Student: The target is Mini-ribonuclease 3 from a Bacillota bacterium: MTTPTSRADQVERLPAGVLAYVGDAVYELYVRVRLVQGGLRDLDELHRGAVMRVSAKAQARTLAQLDTFLRSDELEVARRARNAHTGRGPRNAAVLDYRHSTGFEAVLGYLYLLGREERLREVIEKALTIADAPPGGPGQ

The starting minibinder is: MLTRREQFEELAKAYKKAIKTNPEFAEEFKHGLEAVKDVLENEDLDDDEMARMYRKIYRRIVL

Backbone model:
């Protein structure tokens, strides 16, 4: 007799890279929609805005600021994705950014594949608020 | 067929060209170039991690 299979069991068994594969597309969609809703119409400006928000560096910083917002299961997913290759001394900053960005994207893929639409939107809205933080003061 | 290293070397060339031709975007493209260079210097990445990084970095310059 085979073990009963549930959506949650299947999603939790997915490799972290596969979860991040889904999360990459999910976040990019939300970012692009937000930029269009914000009034941008020029395709080059839309592309640049999206890249600045979905870059590994931006996502790594976003994940770091989400730490107290994420729930325990979400944090575990991020941890598993970041730690796929462990145990070296100091690493190049960009490689660390990409591992942390994989953690951020894995959380989004996890929530999406579980069908947790409301929680997914909450996490993405928090992430976009972090990414949209204005430079300097008023009048910029 | 390009090896993974050759793929990242071609990305480095593409990012250097993009910086020259798009000075108003230079900071974002310089960040991408730095990521490509770091991948080329890190010999303990496995093929799956390199494939994910290649795809993510490539999309940023093409799209």
């Amino acid at each position: 007799m085979t073990t009963p299979t549930s959506r949650a069991d299947q999603v939790e068994r997915l490799p972290a890279g596969v979860l991040a594969y889904v999360g990459d597309a999910v976040y990019e969609l939300y970012v692009r929609v937000r930029l269009v809703q914000g009034g941008l119409r020029d395709l080059d400006e839309l592309h640049r805005g999206a890249v600045m928000r979905v870059s590994a560096k931006a996502q790594a910083r976003t994940l770091a600021q989400l730490d107290t917002f994420l729930r325990s299961d979400e944090l575990e997913v991020a941890r598993r994705a970041r730690n796929a290759h462990t145990g070296r001394g100091p690493r190049n900053a960009a490689v660390l950014d990409y591992r942390h960005s994989t953690g951020f994207e894995a959380v989004l893929g996890y929530l999406y594949l579980l069908g947790r639409e409301e929680r997914l939107r909450e996490v993405i809205e928090k992430a976009l608020t972090i990414a949209d933080a204005p430079p300097g003061g008023p009048g910029q | 067929m390009l090896t993974r290293r050759e793929q990242f070397e071609e990305l480095a060339k593409a990012y250097k060209k993009a910086i020259k031709t798009n000075p108003e975007f230079a900071e974002e493209f310089k960040h991408g170039l730095e990521a490509v260079k770091d991948v080329l210097e890190n010999e303990d990445l496995d093929d799956d991690e390199m494939a994910r990084m290649y795809r993510k970095i490539y999309r940023r310059i093409v799209l």

Tutor: All structures and outcomes here are computed, and none is confirmed by experiment.

Student: The first mutant has R60S and I61N. In binder helix 3, Arg60 forms salt bridges with target Asp24 and Glu28, while Ile61 has no lasting contact. Would it be preferred over the start?

Tutor: No, the start is predicted to bind better and remains our reference. The mutant has no reliable pose, so lost charge pairing is only a possible cause.

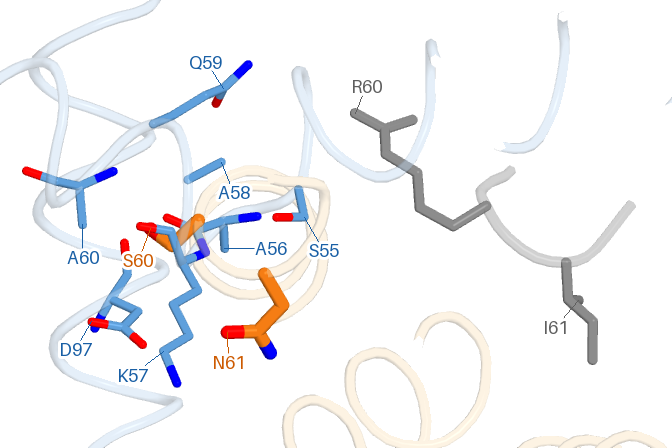
R60S and I61N overlaid on the earlier pose near target Ala56 and Lys57, with old side chains gray, new ones orange and target residues blue. Only one of the repeated predictions is pictured each time, with dashes for its possible hydrogen bonds; the text follows the consensus of the predictions, so the two can differ.

Student: Next are R52Y, I57L and R59K, also in helix 3. Arg52 touches target Gly17, Ile57 meets target Tyr98, and Arg59 pairs with target Asp24 and Glu28. Better, worse or tie?

Tutor: Far better in the prediction, making this the reference. Tyr52 lies against target Gly17, Ala20, Tyr21 and Thr102, hydrogen bonding to Glu105 and the Ala20 backbone. Binder Leu57 and Lys59 keep their predecessors' partners. Fuller packing may help, but no single change can be credited.

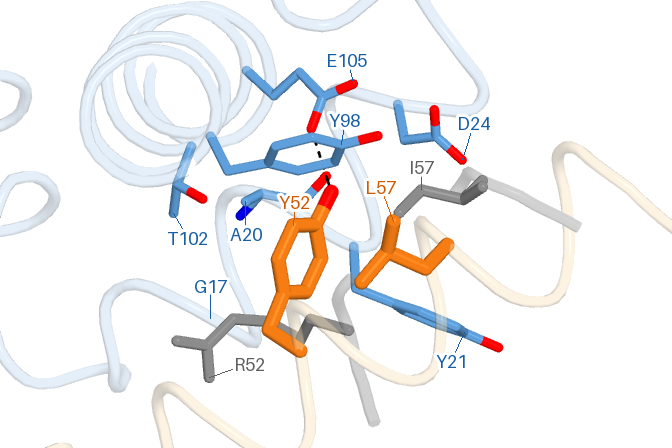
R52Y and I57L with target Ala20, Tyr21, Tyr98 and Glu105.

Student: What happens with E24K and E49Q? Binder loop residue Glu24 pairs with target Arg48, and Glu49 in helix 3 with target Arg99.

Tutor: Predicted binding is roughly unchanged, so the reference stays. Both salt bridges disappear, suggesting they are dispensable, though binder Leu45 may compensate by reaching target Arg99.

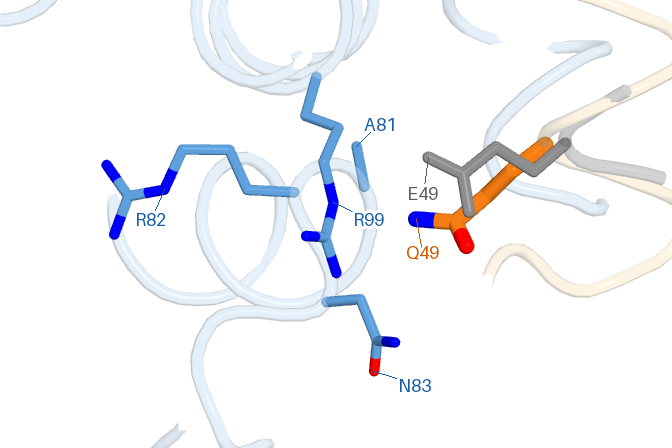
E49Q near target Asn83 and Arg99.

Student: Would binding stay the same with E24Q, E28H and K56E? Binder Glu24 pairs with target Arg48, binder Glu28 grazes target Val51, and Lys56 in helix 3 bridges target Asp24 and Glu105.

Tutor: No, it is expected to decrease. Glu56 keeps only target Tyr98, His28 rests on target Val51, and the pose shifts. The target's acids probably repel the new carboxylate.

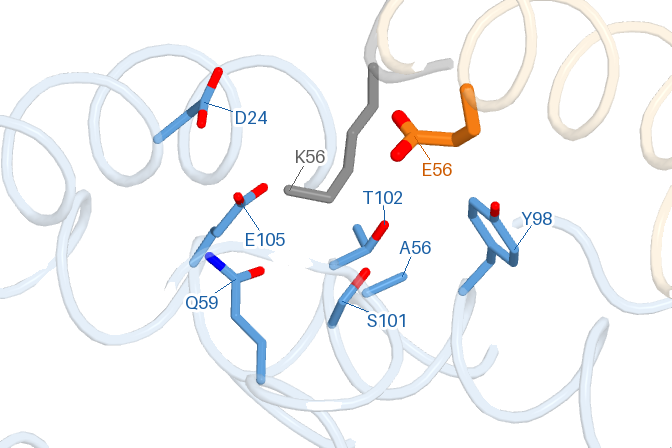
K56E with target Asp24, Tyr98 and Glu105.

Student: Would F25I, V39Y and D44S beat the reference? In the binder's loops, Phe25 covers target His47, Arg48 and Val51, and Asp44 pairs with target Arg88 and Arg91. Binder Val39 just brushes that last arginine.

Tutor: No, the reference is predicted to bind far better. Ile25 loses target His47, and neither Tyr39 nor Ser44 holds a contact. Reduced packing and lost salt bridges may both contribute.

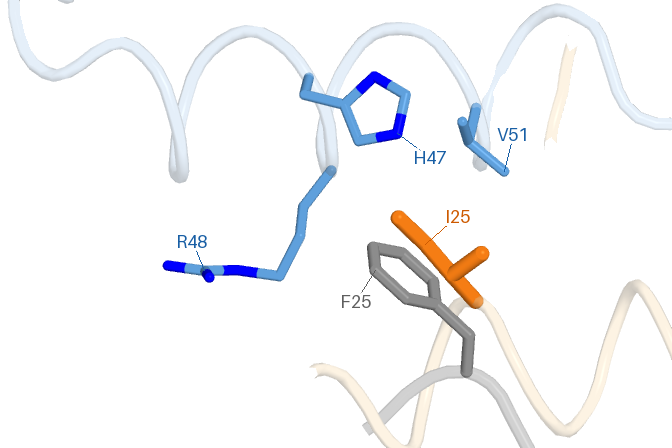
F25I beside target His47, Arg48 and Val51.

Student: How would you tag Y52R with L63F: better, worse or tie? Tyr52 nestles by target Ala20 and Glu105, and terminal Leu63 skims target His47.

Tutor: A predicted tie. Arg52 packs only against target Thr102, and Phe63 stays peripheral. This suggests that Tyr52 alone does not explain the earlier gain.

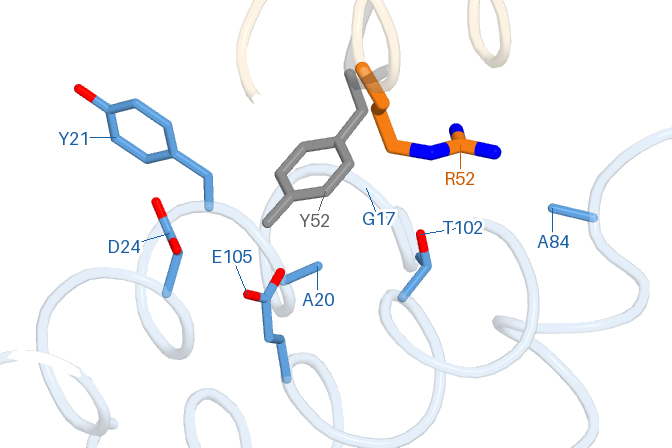
Y52R among target Ala20, Thr102 and Glu105.

Student: What do M53S, K56I and K59H do to binding? Met53 leans on target Tyr98, and the lysines between them engage target Asp24, Glu28 and Glu105.

Tutor: Modelled binding gets much weaker, with no dependable pose. Removing two positive charges from the acidic patch is a plausible cause.

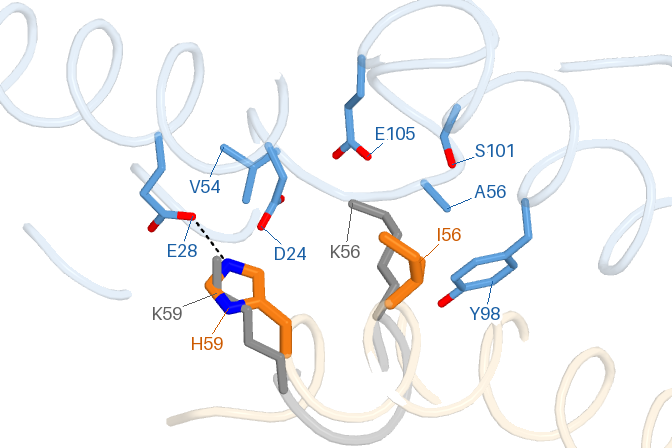
K56I and K59H with target Asp24, Glu28 and Glu105.

Student: If E43G and R55Y were the only differences, would binding hold steady? Loop residue Glu43 has no stable partner, and Arg55 in helix 3 touches target Tyr21.

Tutor: No, it is predicted to increase, and this becomes the reference. Tyr55 keeps target Tyr21 and adds a hydrogen bond to target Asp24. That may explain the gain, though Gly43 could help the loop without touching the target.

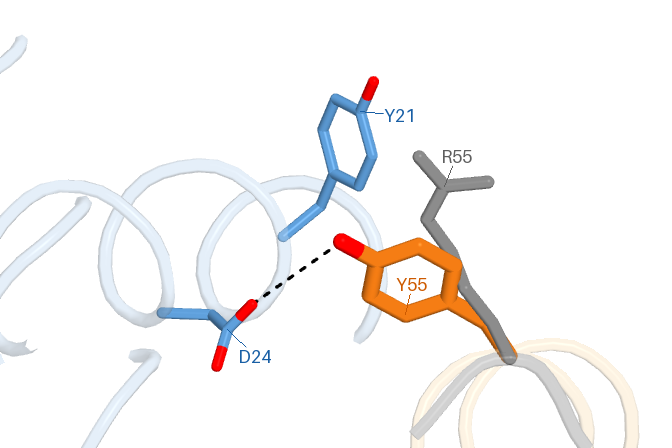
R55Y beside target Tyr21 and Asp24.

Student: Is a mutant with A35I, E49V and Y52Q preferable? Ala35 in helix 2 fits against target Ala94, Val95 and Tyr98, Glu49 pairs with target Arg99, and Tyr52 bonds to target Ala20 and Glu105.

Tutor: No, computed binding strongly favors the reference. Ile35 loses target Val95, Val49 meets target His85, and Gln52 trades both hydrogen bonds for one to target Tyr98. Crowding at 35 and thinner packing at 52 are possible reasons.

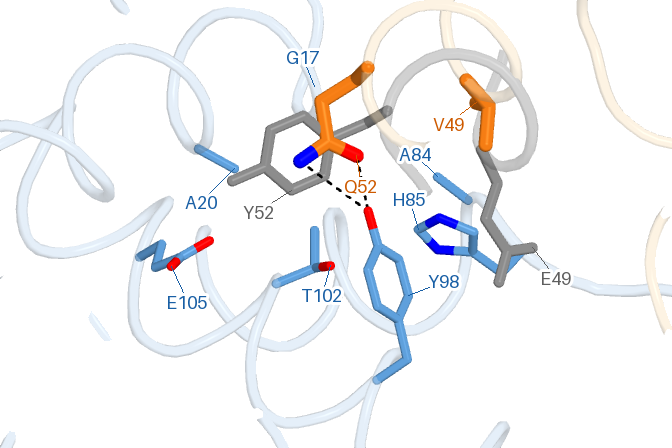
Y52Q and E49V near target Gly17, His85 and Tyr98.

Student: Better, worse or tie for D38E, N42K and D46S? In helix 2, Asp38 bonds to the backbone of target Arg91 and Asn92, and Asn42 touches target Pro90. Binder loop residue Asp46 has no regular partner.

Tutor: The prediction is a tie. Glu38 gains a salt bridge to target Arg91 and Ser46 reaches target His85, but Lys42 brings positive charge near that arginine, perhaps cancelling any benefit.

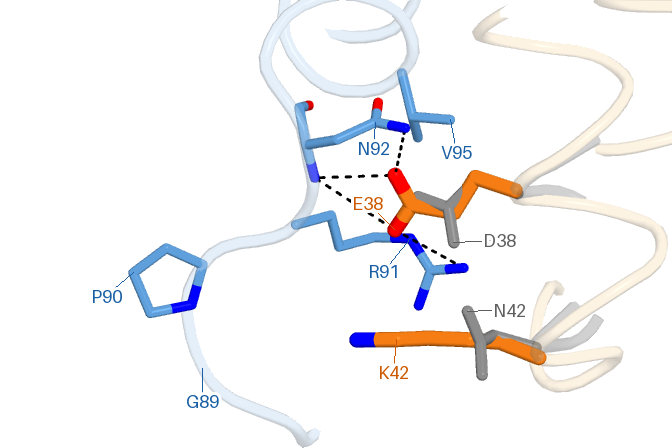
D38E and N42K by target Pro90, Arg91 and Asn92.

Student: What if we go with A35Y and E49W? Again, Ala35 adjoins target Ala94, Val95 and Tyr98, and Glu49 faces target Arg99.

Tutor: Predicted binding weakens. Trp49 spreads over a patch including target Ala20, Ala84 and His85, yet Tyr35 loses target Ala94 and other contacts slip. The bulky rings may disturb the surrounding fit.

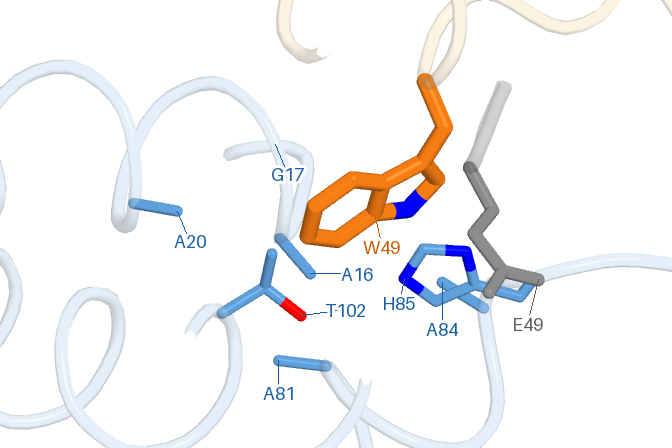
E49W with target Ala20, Ala84 and His85.

Student: Would E24W, F25D and L57I leave binding as it is? Binder Glu24 pairs with target Arg48, Phe25 covers target His47, Arg48 and Val51, and Leu57 meets target Tyr98.

Tutor: No, it is expected to drop sharply. Trp24 and Asp25 hardly reach the target, while Ile57 retains target Tyr98. Losing the phenyl ring seems a likelier cause than losing a salt bridge that was expendable earlier, though Ile57 may also matter.

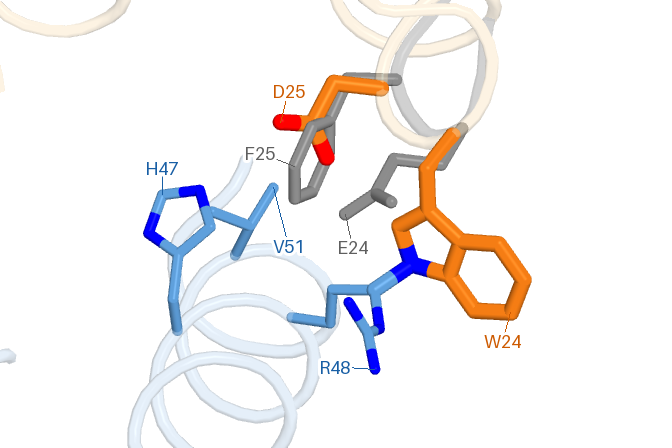
F25D and E24W near target His47, Arg48 and Val51.

Student: Would L2K with A14L be favored? Neither Leu2, near the binder's beginning, nor Ala14, in helix 1, consistently touches the target.

Tutor: No, neither design is predicted to bind better. The replacements also stay off the interface, which probably explains it.

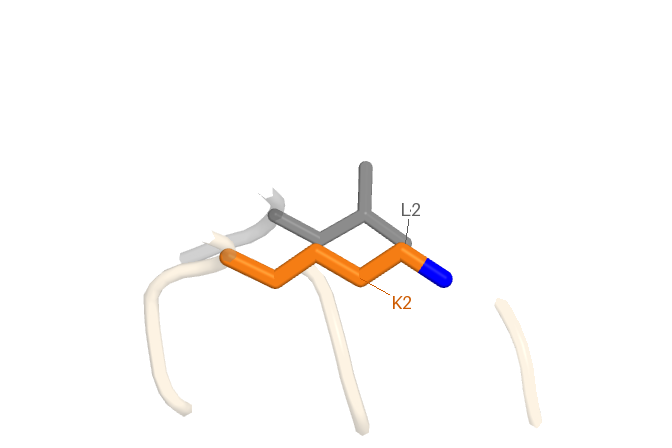
L2K, with no target residue close enough to draw.

Student: Which tag suits D38V, L57W and R60M? Asp38 bonds to the target's loop at Arg91 and Asn92, Leu57 touches target Tyr98, and Arg60 now only grazes target Val51, Val54 and Ser55.

Tutor: Far worse, as modelled. Trp57 keeps target Tyr98 and Met60 settles against target Val51 and Val54. Val38 cannot make aspartate's side-chain hydrogen bonds, a likely cost, although the bulk of Trp57 could also hurt.

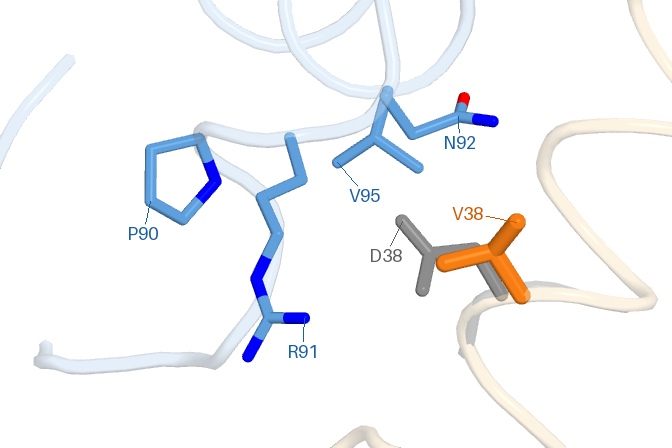
D38V beside target Arg91, Asn92 and Val95.

Student: What follows from M53G, Y55H and R60Y? Met53 contacts target Tyr98, Tyr55 engages target Tyr21 and Asp24, and Arg60 lies loosely by target Val54.

Tutor: Predicted binding falls steeply, and no trustworthy pose emerges to explain it. Glycine might destabilize helix 3.

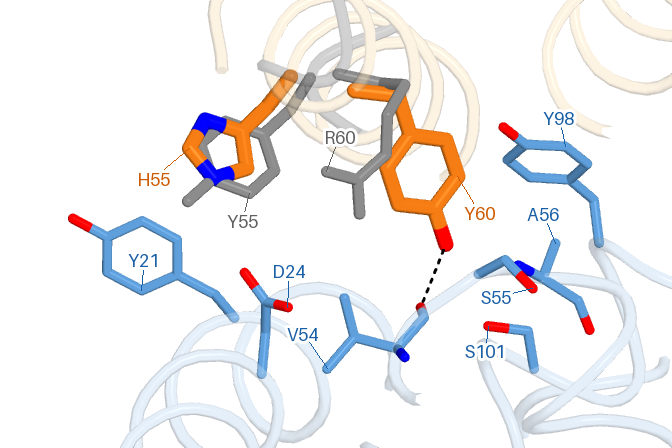
R60Y and Y55H with target Tyr21, Asp24 and Val54.

Student: Would binding be unchanged by E28N, N42L and Y52F? Binder Glu28 touches target Val51, Asn42 touches target Pro90, and Tyr52 bonds to target Ala20 and Glu105.

Tutor: No, a large decrease is predicted. Phe52 keeps the packing without the hydrogen bonds, Asn28 loosens, and Leu42 moves to target Gly87. The missing hydroxyl may matter, but Arg52 lacks those bonds too in a mutant that ties, so the other changes remain suspects.

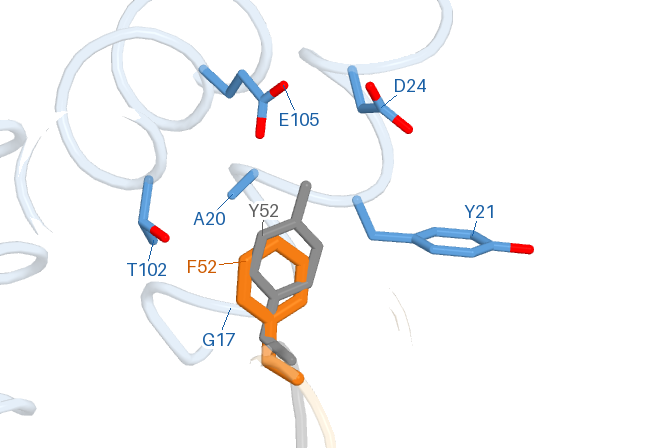
Y52F among target Ala20, Tyr21 and Glu105.

Student: Which design comes out best overall?

Tutor: The one carrying E43G, R52Y, R55Y, I57L and R59K, which has a confidently modelled interface and is predicted to bind far better than the start: MLTRREQFEELAKAYKKAIKTNPEFAEEFKHGLEAVKDVLENGDLDDDEMAYMYYKLYKRIVL

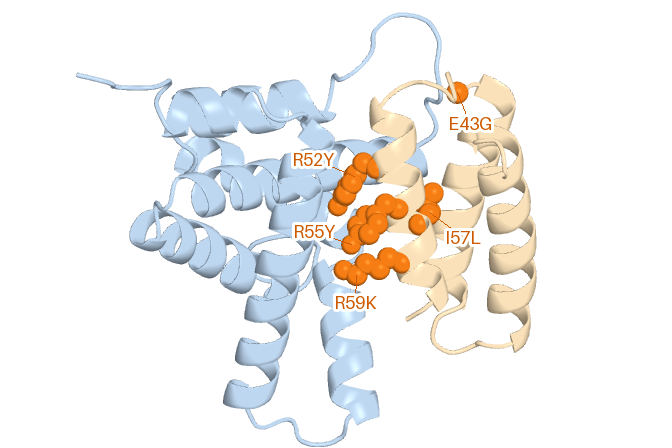
The final complex, with the target pale blue, the binder pale orange and changed side chains as orange spheres.

Student: What does this target want from a binder?

Tutor: The changes come in groups, so individual roles are inferences. The predictions favor positive side chains at binder positions 56 and 59, facing target Asp24, Glu28 and Glu105. Nearby, they favor tyrosines at 52 and 55 that both pack and hydrogen bond, though arginine appears tolerable at 52. Binder Met53, Leu57 and a small Ala35 supply nonpolar contact with target Tyr98. An aromatic ring at 25 suits target His47, Arg48 and Val51, and an acid at 38 suits the target's loop around Arg91.

The predictions disfavor mutants that remove or reverse those positive charges, enlarge position 35, strip the ring from 25 or make 38 nonpolar. The salt bridges from binder positions 24 and 49 seem optional.